# An antibody Fv against a DUF4160 protein, side chain by side chain

Our target is a DUF4160 domain-containing protein from Cytophagales: MPTVLYVNGYRFFFWMNEHEPIHIHVEKGKCHARIVLVPDIVVSYNHGFKRNEMRTIMDIIICNYEKIIQSWHNAFNK

Our starting antibody Fv has a heavy chain, VH, and a light chain, VL: VH: QVQLVQSGAEVKKPGASVKVSCKASGYGVGLIGPHWVRQAPGQGLEWMGYISRNGSEIKYNEKFKGKATMTSDTSASTAYMELSSLRSDDTAVYYCARLMLDSNSLAYWGQGTTVTVSS VL: DIVMTQSPSTLSASVGDRVTITCKASQSVGYSLAWYQQKPGKAPKLLISDATDLESGVPSRFSGSGSGTEFTLTISSLQPDDFATYFCQQYDYLPYTFGQGTKLEIK

Here is the predicted structure of the unmutated complex.
């Protein structure tokens, strides 16, 4: 699963689920979260990340939103 | 800082309609659309539904289908809720609220819009 | 719809008391539960999200616990500013639903 971003130890990557809404996974250590990106940014689930970590994750996603969306389209030939 | 500013209080007669606005500003503006919650006088809170920022996704609490119509004006960062065929039991405070970006709880609330329906 | 039931409906306590408000869900909502404080004429204020996570700016005397179907809000040392109505809310399933509220009155 290709890495889209690696920032401050957080690995952001796409899952091989091209039939689901545009989303991104993030992991660090044992923690894992999934964030839906379209039409609104919504935390789909969070396994283990603390609130300050989720805030950092969401800030990274917002700052890189266009890049992440473009990477999704490139990865799935859309 | 996220801020939600709602339109002013309304007094209406039965059978009329009213349109409440909710203008968003601050961090995350244009990324998440609002939820709508009502509170009848002396009563608890009822979730009415939500609308995505661009209006492409709308979910209504079944209880309010046909009563409420939610719309969005993305260019103005403003969401609207119209209540139709008003009855006295539609008298309530109507809030718009938004999720915080790092969880699915309603962290940001408008000041509320009081709608009074009386003869 | 998931029914959220709070107890007690009204609670009288003195400054300095430890108070506990409970919230029961009619089915499991995991950790998807928030607690709100509401003062007369004001919008609700989020205190706790995800059952246990204290919101920024909320005094540390507030805490939340529980998961699944049973949740508690605890105020470890009641202050005059804590006089308000408290609501729990689940956000695991649509429609989102609130408890009926607990009015906290200071003796």

At one side of the site, the target offers a loop of P39, D40 and I41, which runs into a strand at V42 and V43. Its helical surface supplies the charged R51, R55 and D59, along with the more hydrophobic M54, M58, I62 and Y65. Antibody residues always carry a VH or VL label, and numbering is sequential along each chain.

Nothing here is measured experimentally: the structures and the effects on binding are all computational predictions. Each round mutates the best design so far and is compared with it.

## CDR-H1 beside the target loop

We begin with VH I32Y, where the isoleucine only grazes target D40 and I41. The mutation is predicted to impair binding, so we keep the starting design. The model cannot place this variant reliably, which leaves us no contacts to explain the loss.

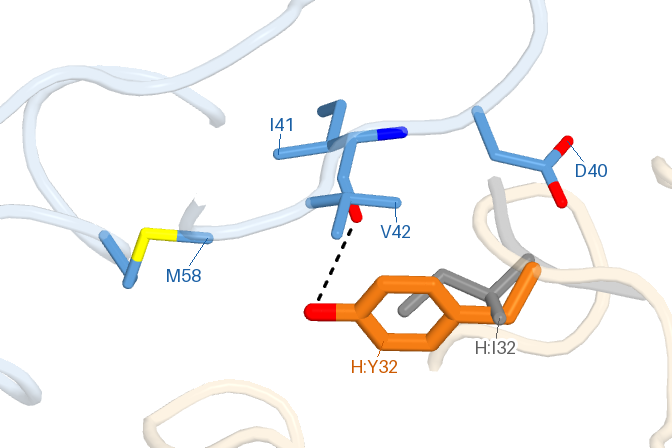
VH I32Y is shown near target D40, I41, V42 and M58, with the old side chain gray, the new one orange and target residues blue. Dashes in these pictures mark polar contacts in a single prediction; the discussion ignores those that don't recur across predictions.

Round two combines VH L31N and VH I32H. The leucine makes a backbone-to-backbone hydrogen bond with target I41 and rests against target I41 and I62, while the isoleucine has the faint contacts we just saw. Predicted binding is essentially unchanged, and neither mutation is kept.

VH N31 retains the backbone bond and still meets target I62, and VH H32 stays peripheral. Packing is lost at target I41 and between VH Y27 and target I62, but VH R53 gains a salt bridge to target D40 and VH E57 reaches target P39. These changes may roughly cancel.

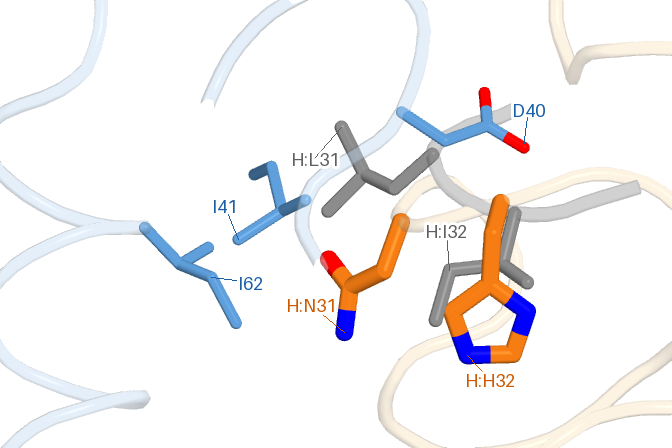
VH L31N and VH I32H appear with target D40, I41 and I62.

## CDR-L2 and target R51

In round three, VL D53Y replaces an aspartate that lies against target R51. Predicted binding is improved, and this becomes the best design so far.

The tyrosine lies against the same arginine. Meanwhile VL D50 forms a salt bridge with target R51, VH E57 meets target P39, and VH L101 loses contact with target I62. An aromatic ring offers a broad surface for arginine's flat, charged end, which may account for the gain.

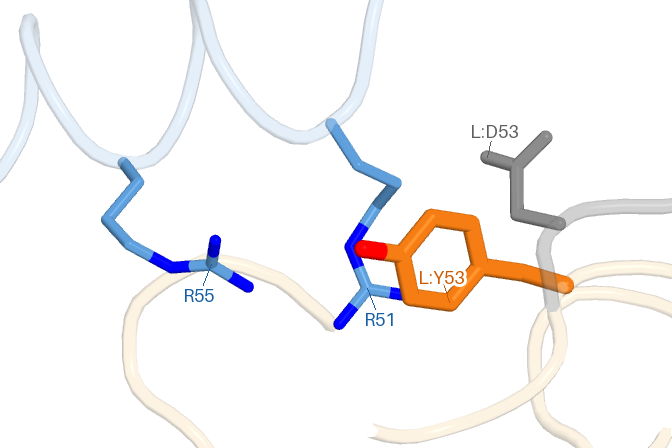
VL D53Y is drawn beside target R51 and R55.

## The heavy chain around target P39 and D40

Round four tries VH N54Y, at an asparagine that just brushes target P39. By the model, this variant is far less likely to bind, and we set it aside. No dependable bound arrangement emerges. Perhaps CDR-H2 cannot accommodate the ring, but the contacts do not tell us.

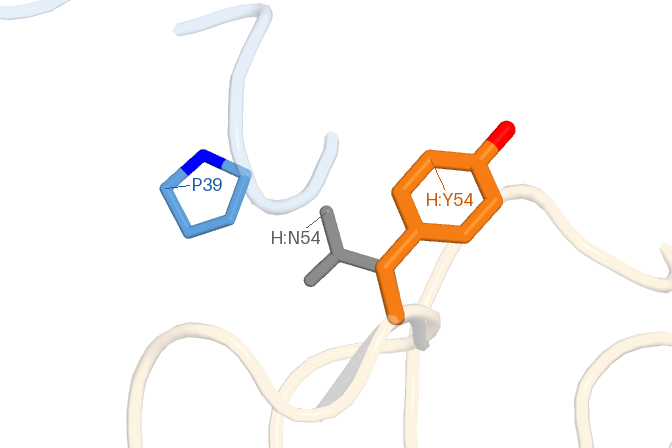
VH N54Y is shown with target P39.

Round five pairs VH L31Y with VH R53H. The leucine sits against target I41 and I62. The arginine lies along target D40, bonds to it through its own backbone, and also hydrogen bonds to target Y65 and the backbone of target P39. Together, the mutations are predicted to improve binding, and both go forward.

VH Y31 preserves the leucine's contacts, including the backbone bond, and extends to target Y65. VH H53 gives up the bond to that tyrosine, keeps those involving backbone, and adds a hydrogen bond to target D40. Fuller hydrophobic coverage and a better polar fit could both help, but we cannot separate their contributions.

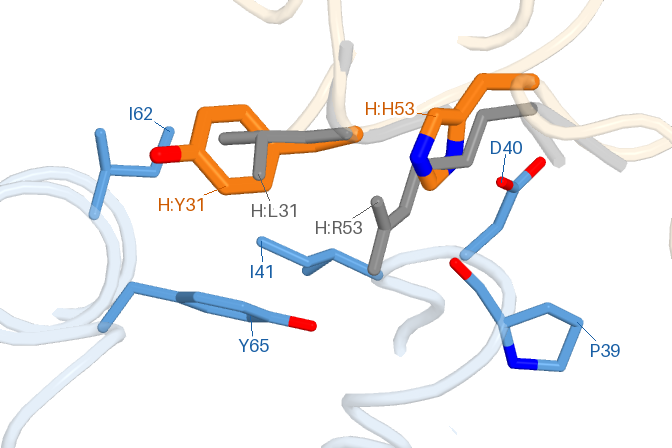
VH L31Y and VH R53H appear among target P39, D40, I41, I62 and Y65.

For round six we have VH S52N and VL Y53D. The serine nestles against target P39, and the tyrosine against target R51. Predicted binding is greatly reduced, so both stay as they were. The modelled complex is too uncertain to read. Undoing the tyrosine from round three probably contributes, and the asparagine's own effect remains unknown.

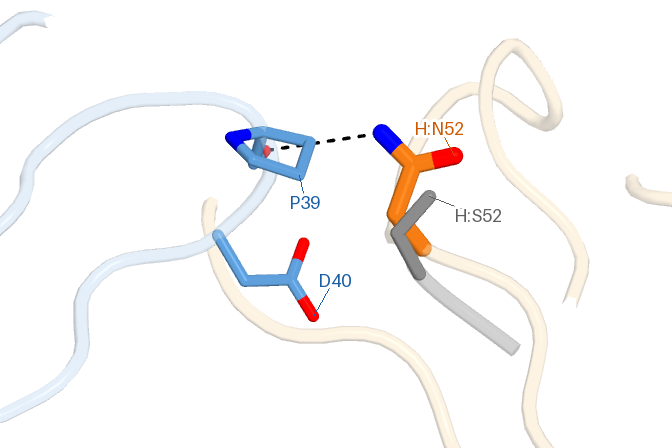
VH S52N is drawn next to target P39 and D40.

## The rim around target R51

Round seven is VL D50Y. In the best design so far, this aspartate now makes only glancing contact with target R51. The mutation is predicted to impair binding and is dropped.

The new ring finds no consistent partner on the target. Negative charge near the arginine may be useful even without a persistent salt bridge. Notice that the same substitution is favored at VL position 53, so placement seems to matter as much as chemistry.

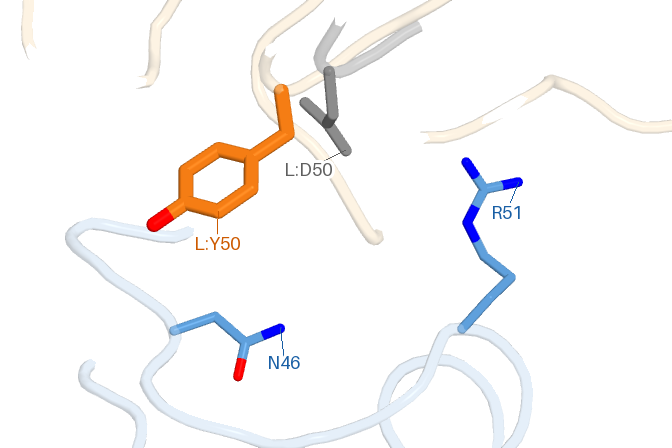
VL D50Y is shown near target N46 and R51.

In round eight, VH S103G removes a CDR-H3 side chain that skims target R51. Predicted binding holds about level, and the serine stays. The glycine lightly touches target V43, VH D102 settles against target R51, and VL S49 loses its hydrogen bond to that arginine. The serine side chain seems to add little overall.

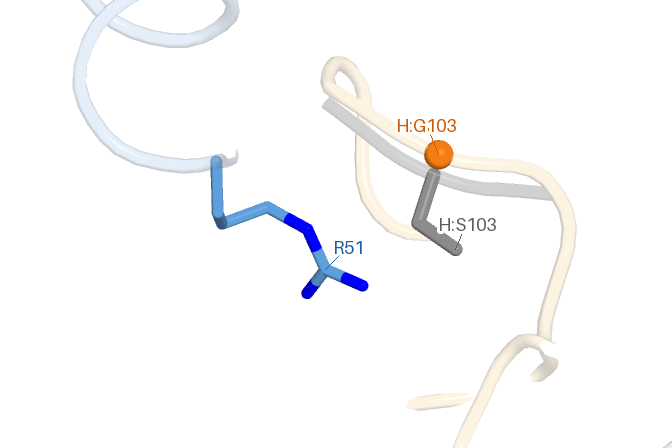
VH S103G appears beside target R51.

## The heavy chain from target D40 to I62

Round nine applies VH I32Y to the current background, where the isoleucine still only grazes target D40 and I41. Predicted binding is about the same, so we retain the isoleucine.

This time the tyrosine rests against target D40. A mutation that is unfavorable in the starting design is tolerated here, possibly because the intervening mutations alter or steady the fit around it. A single result need not settle a position.

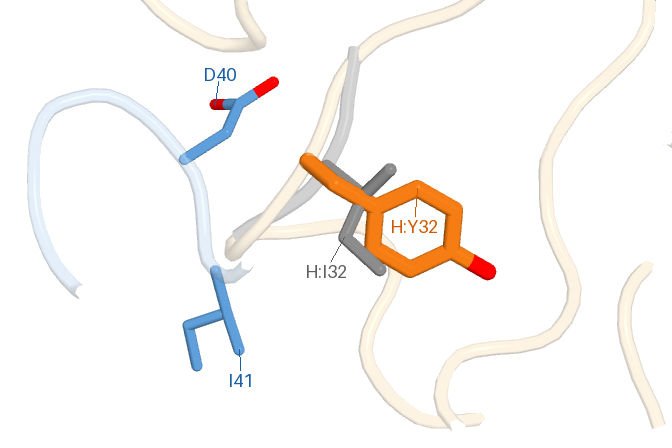
VH I32Y is drawn with target D40 and I41.

Round ten combines VH Y27M and VH L101S. The tyrosine lies against target R55 and I62 and hydrogen bonds to target D59, while the leucine covers target I41 and M58. The pair is predicted to impair binding severely, and neither is kept.

The methionine has no stable contact with the target, and the serine scarcely reaches target V43, M58 and I62. Lost hydrophobic coverage and the missing hydrogen bond are likely causes, though we cannot say which mutation costs more.

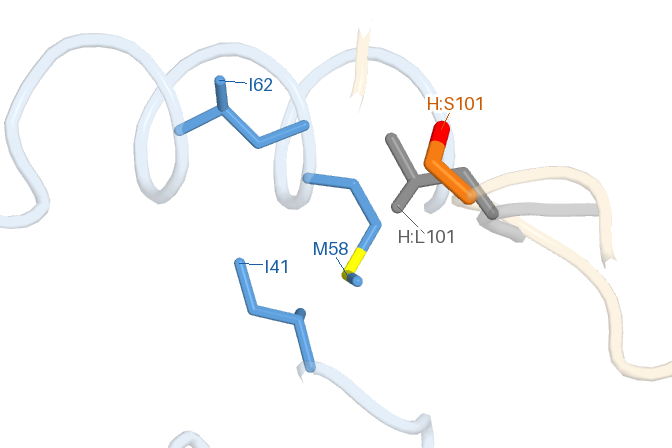
VH L101S is shown with target I41, M58 and I62.

## The light chain facing target R51

Round eleven brings VL S49Q and VL E55Q. The framework serine hydrogen bonds to target R51, and the glutamate forms a salt bridge with it. The model makes this variant less likely to bind, so we leave it behind.

VL Q49 only brushes the arginine, and VL Q55 holds no lasting target contact. Glutamine has roughly glutamate's shape without its charge, so the lost salt bridge is a plausible cause, although replacing the serine may also matter.

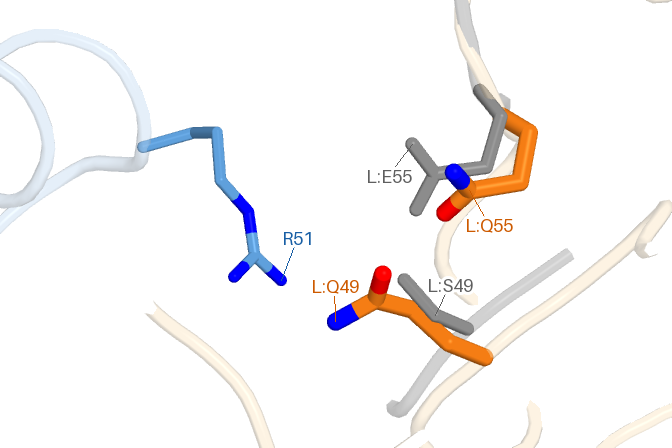
VL S49Q and VL E55Q appear with target R51.

In round twelve, VL Y53P replaces the ring that leans on target R51. Predicted binding is reduced, and the tyrosine remains. Proline hardly reaches the arginine and may also constrain the loop. Both aspartate and proline fare worse than tyrosine here, consistent with a benefit from broad aromatic contact.

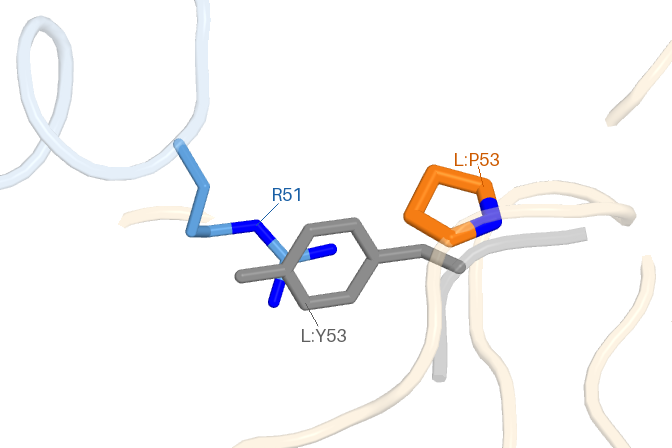
VL Y53P is drawn beside target R51.

## CDR-H2 at target D40

Round thirteen is VH H53F. The histidine hydrogen bonds to target D40 and the backbone of target P39, and its own backbone also bonds to target D40. Predicted binding falls sharply, so we keep the histidine.

With phenylalanine, only the backbone bond to target D40 survives. Its ring lacks histidine's nitrogens, which suggests that this position depends on hydrogen bonding and that an aromatic shape is not enough.

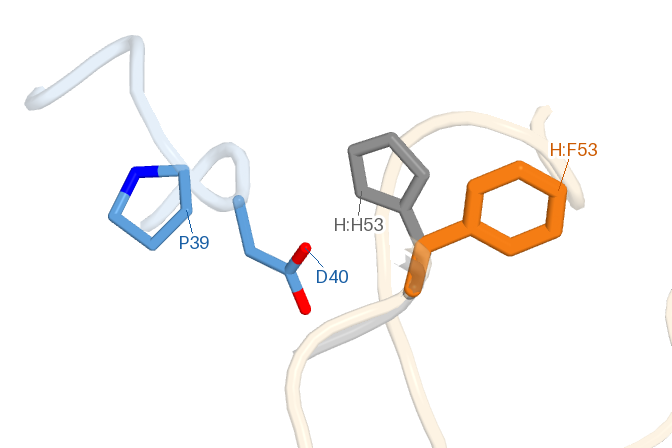
VH H53F is shown alongside target P39 and D40.

## CDR-H3 along the helical surface

Round fourteen tries VH S103A, at the serine that skims target R51. The model finds no appreciable change in binding, and the mutation is not carried forward. Alanine sits against target R51, while VL S49 again loses its hydrogen bond there. Serine, glycine and alanine behave alike, so the hydroxyl appears dispensable.

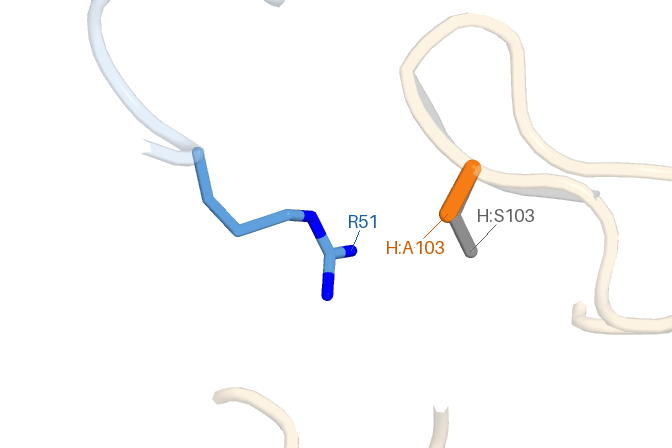
VH S103A appears next to target R51.

Round fifteen is VH D102E. The aspartate forms a salt bridge with target R51 and lies against target M54 and R55. The variant is more likely to bind, by the model, and we keep it.

Glutamate lies along target R51, M54 and R55, and its salt bridge goes to target R55. VH M100 also gains contact with target R51. The extra methylene probably lets the acid reach one arginine while VL E55 continues to pair with the other.

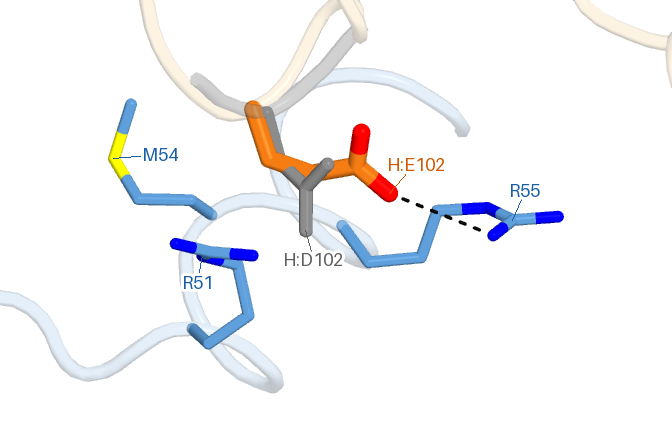
VH D102E is drawn with target R51, M54 and R55.

## The whole interface

The best design overall carries VH L31Y, VH R53H, VH D102E and VL D53Y: VH: QVQLVQSGAEVKKPGASVKVSCKASGYGVGYIGPHWVRQAPGQGLEWMGYISHNGSEIKYNEKFKGKATMTSDTSASTAYMELSSLRSDDTAVYYCARLMLESNSLAYWGQGTTVTVSS VL: DIVMTQSPSTLSASVGDRVTITCKASQSVGYSLAWYQQKPGKAPKLLISDATYLESGVPSRFSGSGSGTEFTLTISSLQPDDFATYFCQQYDYLPYTFGQGTKLEIK

Its predicted binding is greatly improved over the start, and its interface is modelled with confidence.

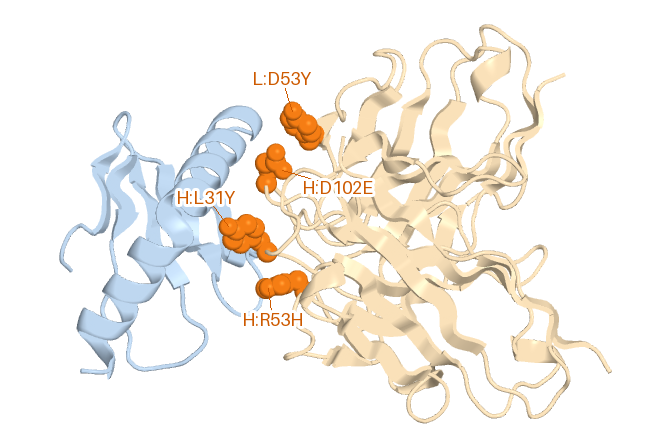
The final complex shows the target in pale blue and the antibody in pale orange, with side chains that differ from the start as orange spheres.

So what does this target want? At its loop, the predictions favor backbone hydrogen bonds, from VH Y31 to target I41 and from VH G33 to target D40, together with a hydrogen-bonding side chain such as VH H53. Over target I41, M58, I62 and Y65, they favor substantial aromatic or aliphatic side chains: VH Y27, VH Y31 and VH L101, although the evidence for those comes from paired mutations.

At the target's arginines, the predictions favor an aromatic surface and well-placed acids. VL Y53 and VL E55 meet target R51, with VL D50 nearby, while the longer acid at VH E102 pairs with target R55. Any of the small residues tried will do at VH position 103.

The predictions discourage tyrosine at VH position 54 or VL position 50, phenylalanine at VH position 53, and proline or aspartate at VL position 53. More broadly, they argue against thinning the hydrophobic contacts or stripping away the polar partners of target R51.